Fitting a small helical binder to YidA

A histidine sits on a loop of the sugar phosphatase YidA, flanked by a glutamate and a tryptophan. Around it lie hydrophobic patches and scattered charges, and this surface was the site for a 73-residue minibinder. Every structure and outcome here was predicted by a model, and none was measured.

The target sequence: MSIPNPSSEYALAAIDIDETLLGPDHKIGRENRRAIERLQSLGCRVVLASGRRHDNMLPYYSELGLDDFVVSSQGARVQHSSTGEVLHRAEIDPASAAELTAEGLARGFAVMHWSGDRVFAQSPSKWIDAYEELTDDPVAFVDLRTLADRPAEKVVWLGDPTLVAATRPEMHDRLTGRFLVTITEHWSLEFNDPKANKRDGVAALARRLGICREAVLAFGDGNNDADLLKWAGMGVAMPHGRPSAHAAARLIAPSGDPESAMARGVATVLRRLEGVMVP

The starting binder, which served as the first working design: MTYEEKRKAAYDLMADYFKEEIGMSDEDVKKLMKYMKDMRGGDDEIVAKARKETWEEIAKEFPQYADKLKKIF

Backbone model:
């Protein structure tokens, strides 16, 4: 009989950064750091999965001593932290990105083009200011037509919330089967390749490593974690997480201080593995 | 600086919109803003269902603004 060994039951852990790894002070809590060390000591690879751009995630890899793939840009890119190897890239093709850019500008939206390691926009606006303050991610202003030969990790239309809301169903219907159309802030309409999501990014990594879905452990709190949590062999939602994350996860980490919620989830998973191993 | 403090510009942008365009009081805006994370997302079945249920809660709590809010949500 093949009974899973607790030290080898989960071979890969994918952990969200904001509101999961990080506490309210935007720091990695001591207990969460120790939980990651515990997983690694048991032979589990630990990677982070976030909506942040690749470079913005590297300081956390350095702080945690991780040297592995990074699941960035909501899963649009899976790239190794030190070697730079890219194993997954879900991008909008140059022609489609150019068409979306031109249409967004023609409709009166501010437009962002996420290309390479930069975010580009046509001209300043209050929508771009709000983006920069929200994310601490500076935007470069260029004539976006000069990017026509470049693929985009995403294209974003920014504008009046009523216009954004009215536009989404139209664009969703037109682009179904080709691109995802998502409201990320109510003044922000985002276009992505269908495989630009945390589930598909982590799945691509697991497949590359020969790790089956059942051996994947995932931690998250938000709407953008729900698919990953449902797909993983063990999805763990934070107690402060959104209803979608709670519905998707197999487990909700025990209540307590938000800064150690992920660590309490790890402890619960490990205790359950010990219980399964007891005949 | 807290994550919520970093989100201040995005919060103010939407809070001002609800006050000026929808006509909501400061107190009602504070209540509505608590739902905003739940109204995000795309086409994932679980997320879309949760978003629909959240809209039903918003419409119940703010019946006087529901018609205007539906144009956004």
């Amino acid at each position: 009989m093949s009974i899973p060994n607790p030290s080898s039951e989960y071979a890969l852990a994918a952990i969200d950064i904001d509101e999961t790894l990080l506490g309210p002070d935007h720091k990695i809590g001591r207990e969460n750091r120790r939980a990651i060390e515990r997983l690694q000591s048991l032979g589990c690879r630990v990677v982070l999965a976030s909506g942040r751009r690749h470079d913005n995630m590297l300081p956390y890899y350095s702080e945690l001593g991780l040297d592995d793939f990074v699941v960035s840009s909501q899963g649009a890119r899976v790239q190794h932290s030190s070697t730079g190897e890219v194993l997954h890239r879900a991008e909008i093709d140059p022609a489609s990105a150019a068409e979306l850019t031109a249409e967004g500008l023609a409709r009166g939206f501010a437009v962002m083009h996420w290309s390479g390691d930069r975010v580009f926009a046509q001209s300043p606006s209050k929508w771009i200011d709000a983006y920069e303050e929200l994310t601490d991610d500076p935007v470069a202003f260029v004539d976006l037509r000069t990017l026509a030969d470049r693929p985009a990790e995403k294209v974003v239309w920014l504008g009046d919330p009523t216009l954004v809301a009215a536009t989404r169903p139209e664009m969703h219907d037109r682009l179904t089967g080709r691109f995802l159309v998502t409201i990320t802030e109510h003044w922000s309409l985002e276009f992505n390749d269908p495989k630009a999501n945390k589930r598909d990014g982590v799945a691509a990594l697991a497949r590359r490593l020969g790790i089956c879905r059942e051996a994947v452990l995932a931690f998250g709190d938000g709407n953008n974690d729900a698919d990953l949590l449902k797909w993983a062999g063990m999805g763990v939602a934070m107690p402060h997480g959104r209803p979608s994350a709670h519905a998707a996860a197999r487990l909700i980490a025990p209540s307590g201080d938000p800064e150690s919620a992920m660590a309490r989830g790890v402890a619960t998973v490990l205790r359950r593995l010990e219980g399964v191993m007891v005949p | 600086m807290t994550y919520e403090e970093k989100r201040k510009a995005a919060y103010d942008l939407m809070a001002d919109y609800f006050k000026e365009e929808i006509g909501m009081s400061d107190e009602d805006v504070k209540k509505l803003m608590k739902y905003m994370k739940d109204m995000r997302g795309g086409d994932d079945e679980i997320v879309a269902k949760a978003r629909k249920e959240t809209w039903e809660e918003i419409a119940k709590e703010f019946p006087q603004y529901a018609d205007k809010l539906k144009k956004i949500f």

The first variant put phenylalanine in place of the binder's Leu13 and asparagine in place of its Lys71. Leu13, in the first helix, had packed against the target's Lys126, Trp127 and Trp187, while Lys71, in the fourth, only grazed Thr162, Ala165 and Ala166. Relative to the working design, the pair weakened the predicted association. No reliable pose emerged. A rigid ring may have fitted poorly against the tryptophans, though either mutation could have been responsible.

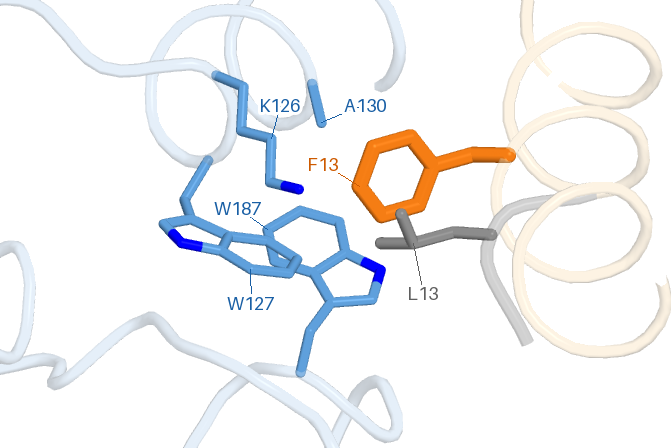
Phenylalanine in place of Leu13, with the old side chain gray, the new one orange and the target's Lys126, Trp127, Ala130 and Trp187 blue. Here and below, any dashes link polar atoms that lie close in one sampled model; the discussion ignores those that don't recur across predictions.

Next came arginine in place of the binder's Tyr17, a first-helix residue that lay against the target's Pro161 and hydrogen-bonded to Thr162. The model's guess was that this weakened binding, and it could not place the binder with confidence. Aromatic rings stack well on proline, and a flexible, charged chain was probably a poor substitute.

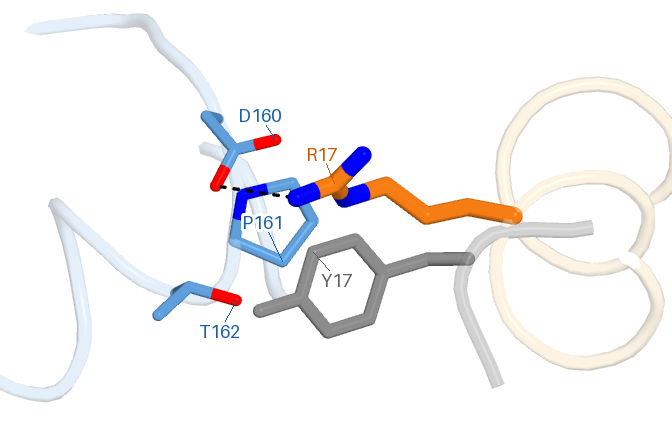
Arginine in place of Tyr17, near the target's Asp160, Pro161 and Thr162.

Another variant combined arginine in place of the binder's Tyr3 with tyrosine in place of its Arg51. Tyr3, near the N-terminus, had rested on the target's His26, and Arg51, in the third helix, sat near the like-charged Arg168. With both mutations, the binder was predicted to hold on more loosely. Its pose was uncertain, and any relief of repulsion could not be separated from the loss of the ring at position 3.

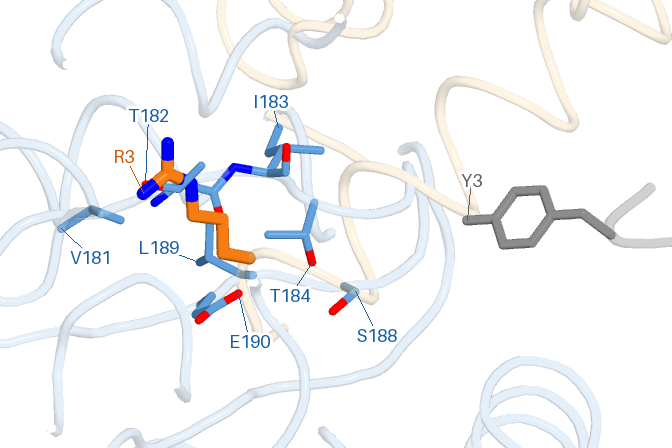
Arginine in place of Tyr3, laid onto the earlier design's pose, with target residues including Val181 to Thr184 and Glu190.

Histidine in place of the binder's Tyr3 changed the same partner of the target's His26, this time alone. The mutation seemed to matter little for predicted binding. The new ring packed on His26 too, suggesting that a smaller aromatic could do the same job. The working design kept its tyrosine.

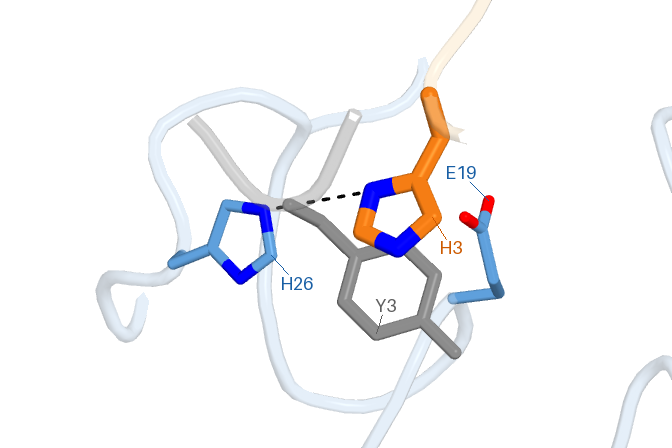
Histidine in place of Tyr3, with the old binder laid onto the new pose, near the target's Glu19 and His26.

Phenylalanine in place of the binder's Tyr17 removed the hydroxyl from the residue that touched the target's Pro161 and Thr162. With this mutation, recognition of the target was expected to improve, and the variant became the working design. The ring still packed on Pro161, while the hydrogen bond to Thr162 was gone. A hydroxyl must give up water to enter an interface, and perhaps that bond had not repaid the cost.

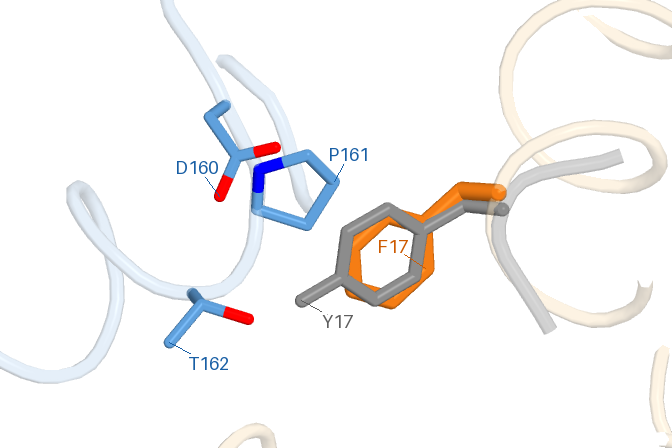
Phenylalanine in place of Tyr17, beside the target's Asp160, Pro161 and Thr162.

Lysine in place of the binder's Arg40 came together with alanine in place of its Val47. From a loop, Arg40 had packed on the target's Thr184, hydrogen-bonded to that residue's backbone and formed a salt bridge with Glu185. Val47, in the third helix, leaned on Asn223. Compared with the working design, the modelled association was far weaker, with no dependable pose. Lysine kept the charge but lacked arginine's broad, flat hydrogen-bonding group, and alanine offered less packing surface. Either loss might have mattered.

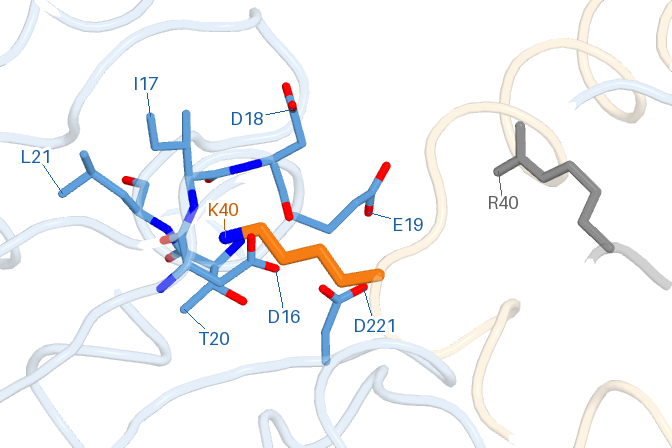
Lysine in place of Arg40, laid onto the earlier design's pose, with the target's Asp16 to Leu21 and Asp221.

Tyrosine in place of the binder's Asp44 altered a loop residue that sat close to another negative charge, the target's Asp227. The prediction was that it weakened binding, and the complex had no convincing arrangement. Removing the like charge was evidently not enough, possibly because the ring was too bulky for this spot.

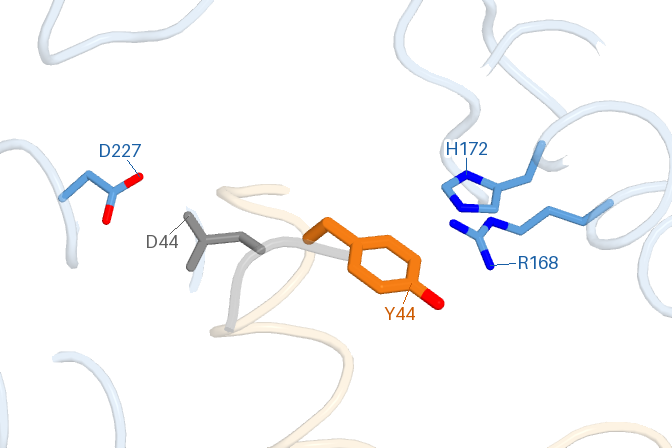
Tyrosine in place of Asp44, laid onto the earlier design's pose, with the target's Arg168, His172 and Asp227.

The following variant had leucine in place of the binder's Phe17 and lysine in place of its Phe73. These rings had covered the target's Pro161 and His186, respectively. Once both were replaced, the binder was expected to bind much more loosely. The model found no trustworthy pose. Giving up flat packing surfaces at both sites was a plausible cause, but their shares were unknown.

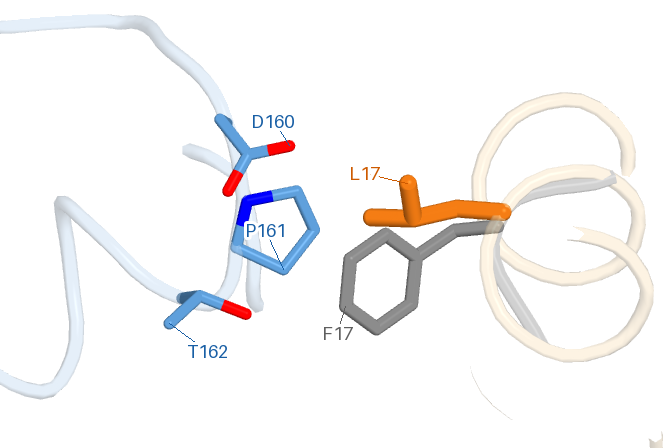
Leucine in place of Phe17, laid onto the earlier design's pose, with the target's Asp160, Pro161 and Thr162.

Asparagine in place of the binder's Phe17, the ring on the target's Pro161, was paired with lysine in place of its Asp44, the neighbor of the target's Asp227. The combination seemed to hurt predicted binding badly and left the pose unresolved. Lysine could in principle have paired with Asp227, but any benefit may have been swamped by setting a small polar group against the proline.

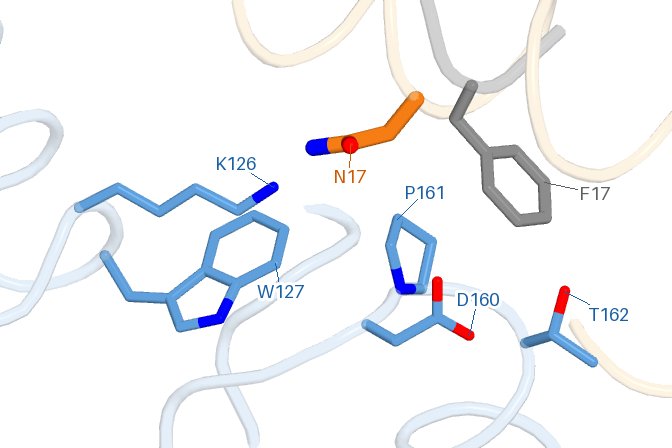
Asparagine in place of Phe17, with the target's Lys126, Trp127 and Asp160 to Thr162.

Phenylalanine in place of the binder's Lys71 changed a residue that by then only brushed the target's Ala165. Recognition was predicted to deteriorate, and the binder's placement became uncertain. So faint an original contact did not explain the result.

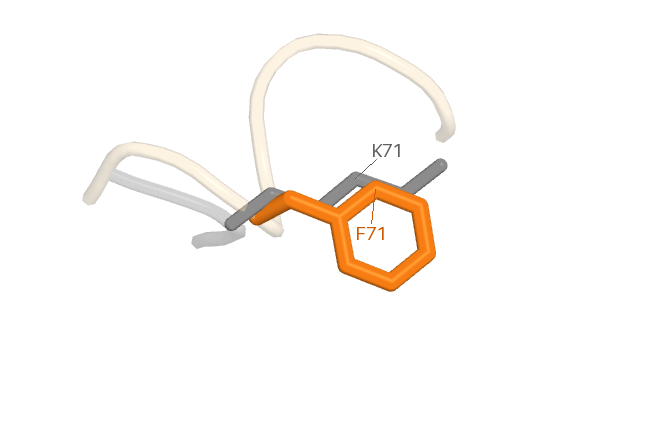
Phenylalanine in place of Lys71, with no target residue close enough to be drawn.

Then came asparagine in place of the binder's Asp44, still facing the like charge of the target's Asp227. Relative to the working design, this greatly strengthened the computed association, and it was carried forward. Asn44 hydrogen-bonded to Asp227, although the binder's Ala9 lost its packing on the target's Glu133. The amide apparently turned repulsion into attraction at almost the same size, something neither tyrosine nor lysine could have offered.

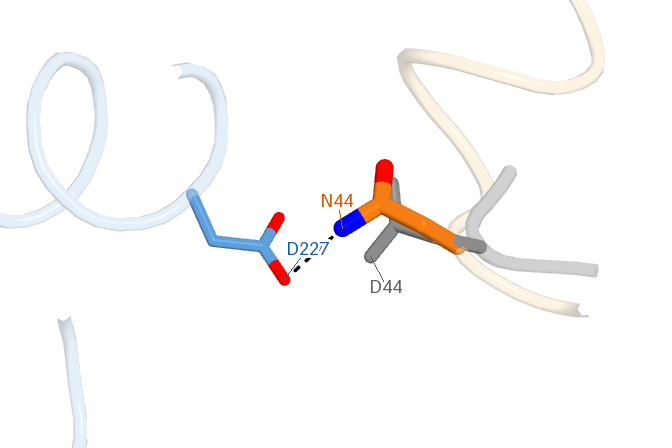
Asparagine in place of Asp44, beside the target's Asp227.

Alanine in place of the binder's Met36 arrived with histidine in place of its Tyr65. Met36, in the second helix, had packed on the target's His186, while Tyr65, in the fourth, had no lasting contact with the target. The model suggested that the pair strengthened binding, and both joined the working design. Ala36 hydrogen-bonded to His186 through its backbone, and the binder's Arg40 gained packing on Glu185 and His186. The smaller side chain may have let the target's loop nestle closer, though His65, still without a steady contact, could have contributed indirectly.

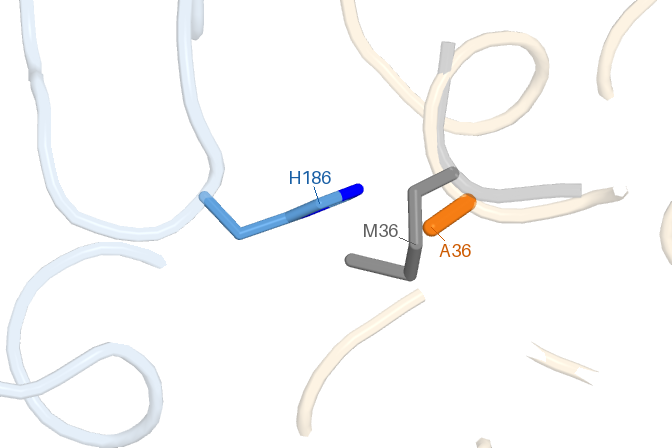
Alanine in place of Met36, beside the target's His186.

Methionine in place of the binder's Phe17 was tried alongside asparagine in place of its Asp43. Phe17 lay on the target's Pro161. Asp43, in a loop, formed a salt bridge with Arg168 and both packed on and hydrogen-bonded to His172. This binder was predicted to bind far more loosely and had no well-defined pose. Unlike its neighbor at 44, this aspartate had a positive partner, so neutralizing it may have been costly. Losing the ring was an equally plausible cause.

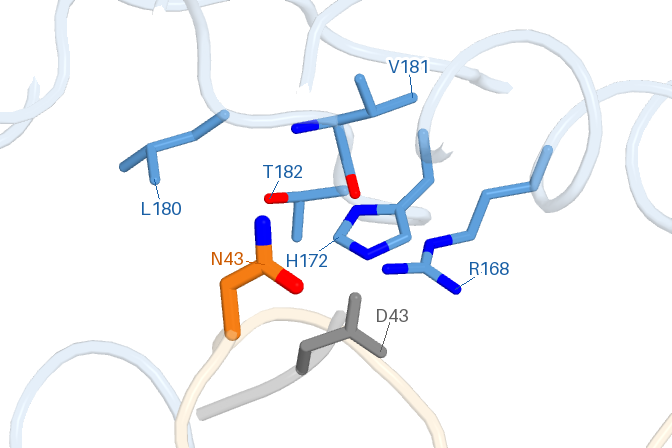
Asparagine in place of Asp43, laid onto the earlier design's pose, with the target's Arg168, His172 and Leu180 to Thr182.

Leucine in place of the binder's Ala50 enlarged a third-helix residue that fitted against the target's Pro243 and Ser244. It seemed to hurt modelled binding. Leu50 touched Pro243 but not Ser244, and the binder's Ile46 lost contact with the target's Lys230. The extra bulk probably nudged the helix away from the surface.

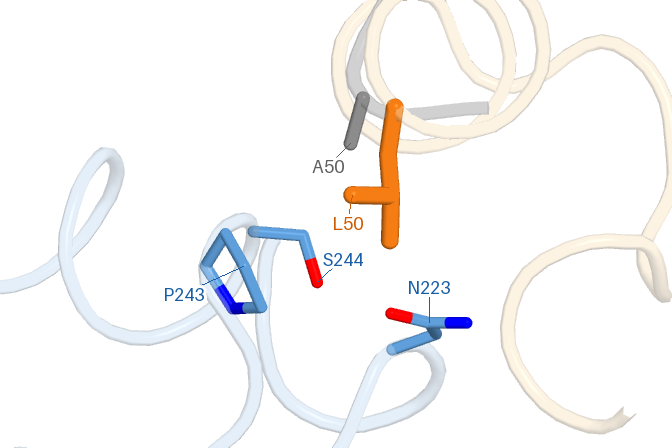
Leucine in place of Ala50, near the target's Asn223, Pro243 and Ser244.

Histidine in place of the binder's Arg7 was combined with isoleucine in place of its Leu13. At this stage Arg7, just before the first helix, hardly reached the target's Leu134, and Leu13 packed on Trp127 and Trp187. Recognition was expected to improve, and both mutations entered the working design. His7 packed on Leu134 and hydrogen-bonded to its backbone, while Ile13 kept both tryptophans. The binder's Tyr3 also settled on Leu134 and its Lys8 gained a backbone hydrogen bond to Glu133, though its Lys6 lost a salt bridge to Asp136. The N-terminal stretch appeared to have found a snugger seat, but neither mutation was tested alone.

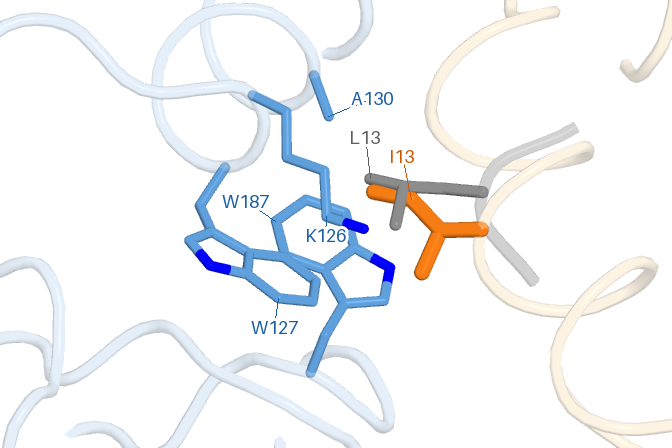
Isoleucine in place of Leu13, with the target's Lys126, Trp127, Ala130 and Trp187.

Methionine went in place of both the binder's Ile13 and its Arg40. Ile13 had touched the target's Trp127 and Trp187, and Arg40 had lain along Thr184, Glu185 and His186, with a salt bridge to the glutamate. Against the working design, the predicted association weakened sharply. Met13 additionally reached Lys126 and Ala130, and Met40 packed on Ile183, Glu185 and His186. The salt bridge was gone, however, as were the links from the binder's Lys8 to Glu133 and its Ala9 to Ala130. Broader hydrophobic contact apparently could not make up for those losses.

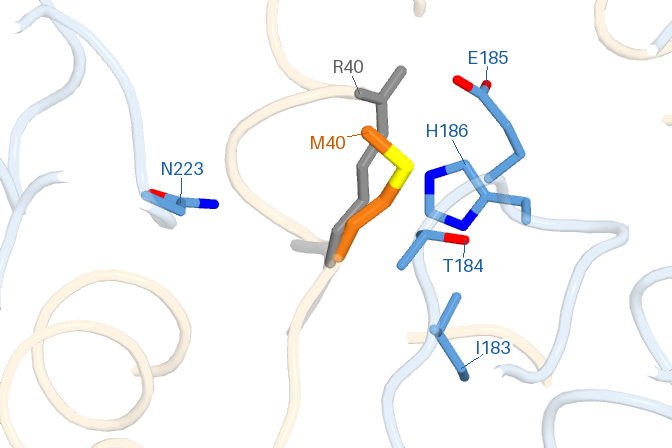
Methionine in place of Arg40, with the target's Ile183 to His186 and Asn223.

The best design overall carried His7, Ile13, Phe17, Ala36, Asn44 and His65. It had a confidently modelled interface and was predicted to bind far better than the starting binder.

Its sequence: MTYEEKHKAAYDIMADFFKEEIGMSDEDVKKLMKYAKDMRGGDNEIVAKARKETWEEIAKEFPQHADKLKKIF

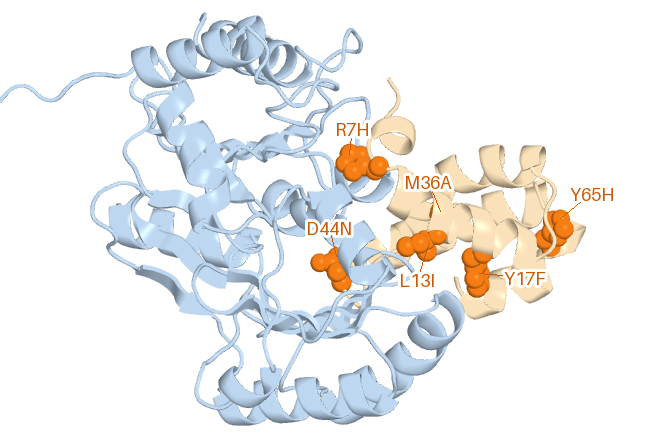
The final complex, with the target pale blue, the binder pale orange and the side chains that differ from the start as orange spheres.

On the nonpolar parts of YidA, the predictions favored well-fitted side chains: phenylalanine at binder position 17 against the target's Pro161, a branched aliphatic residue at 13 against Trp127 and Trp187, and a small alanine at 50 against Pro243 and Ser244. Histidine at 7 beside Leu134 and alanine at 36 beside His186 also looked suitable, though each arrived with another mutation. The binder's Met14, Ile46 and Phe73 supplied further packing.

On the charged parts, the predictions favored a matched partner for each target residue. The clearest case was a small, neutral hydrogen-bond donor at binder position 44, facing Asp227. They also supported keeping the binder's Arg40 for Glu185 and its Asp43 for Arg168 and His172, although those were only changed in pairs. They counted against a like charge facing Asp227, bulky replacements at 44 or 50, phenylalanine at 71, and every variant that gave up the ring at 17.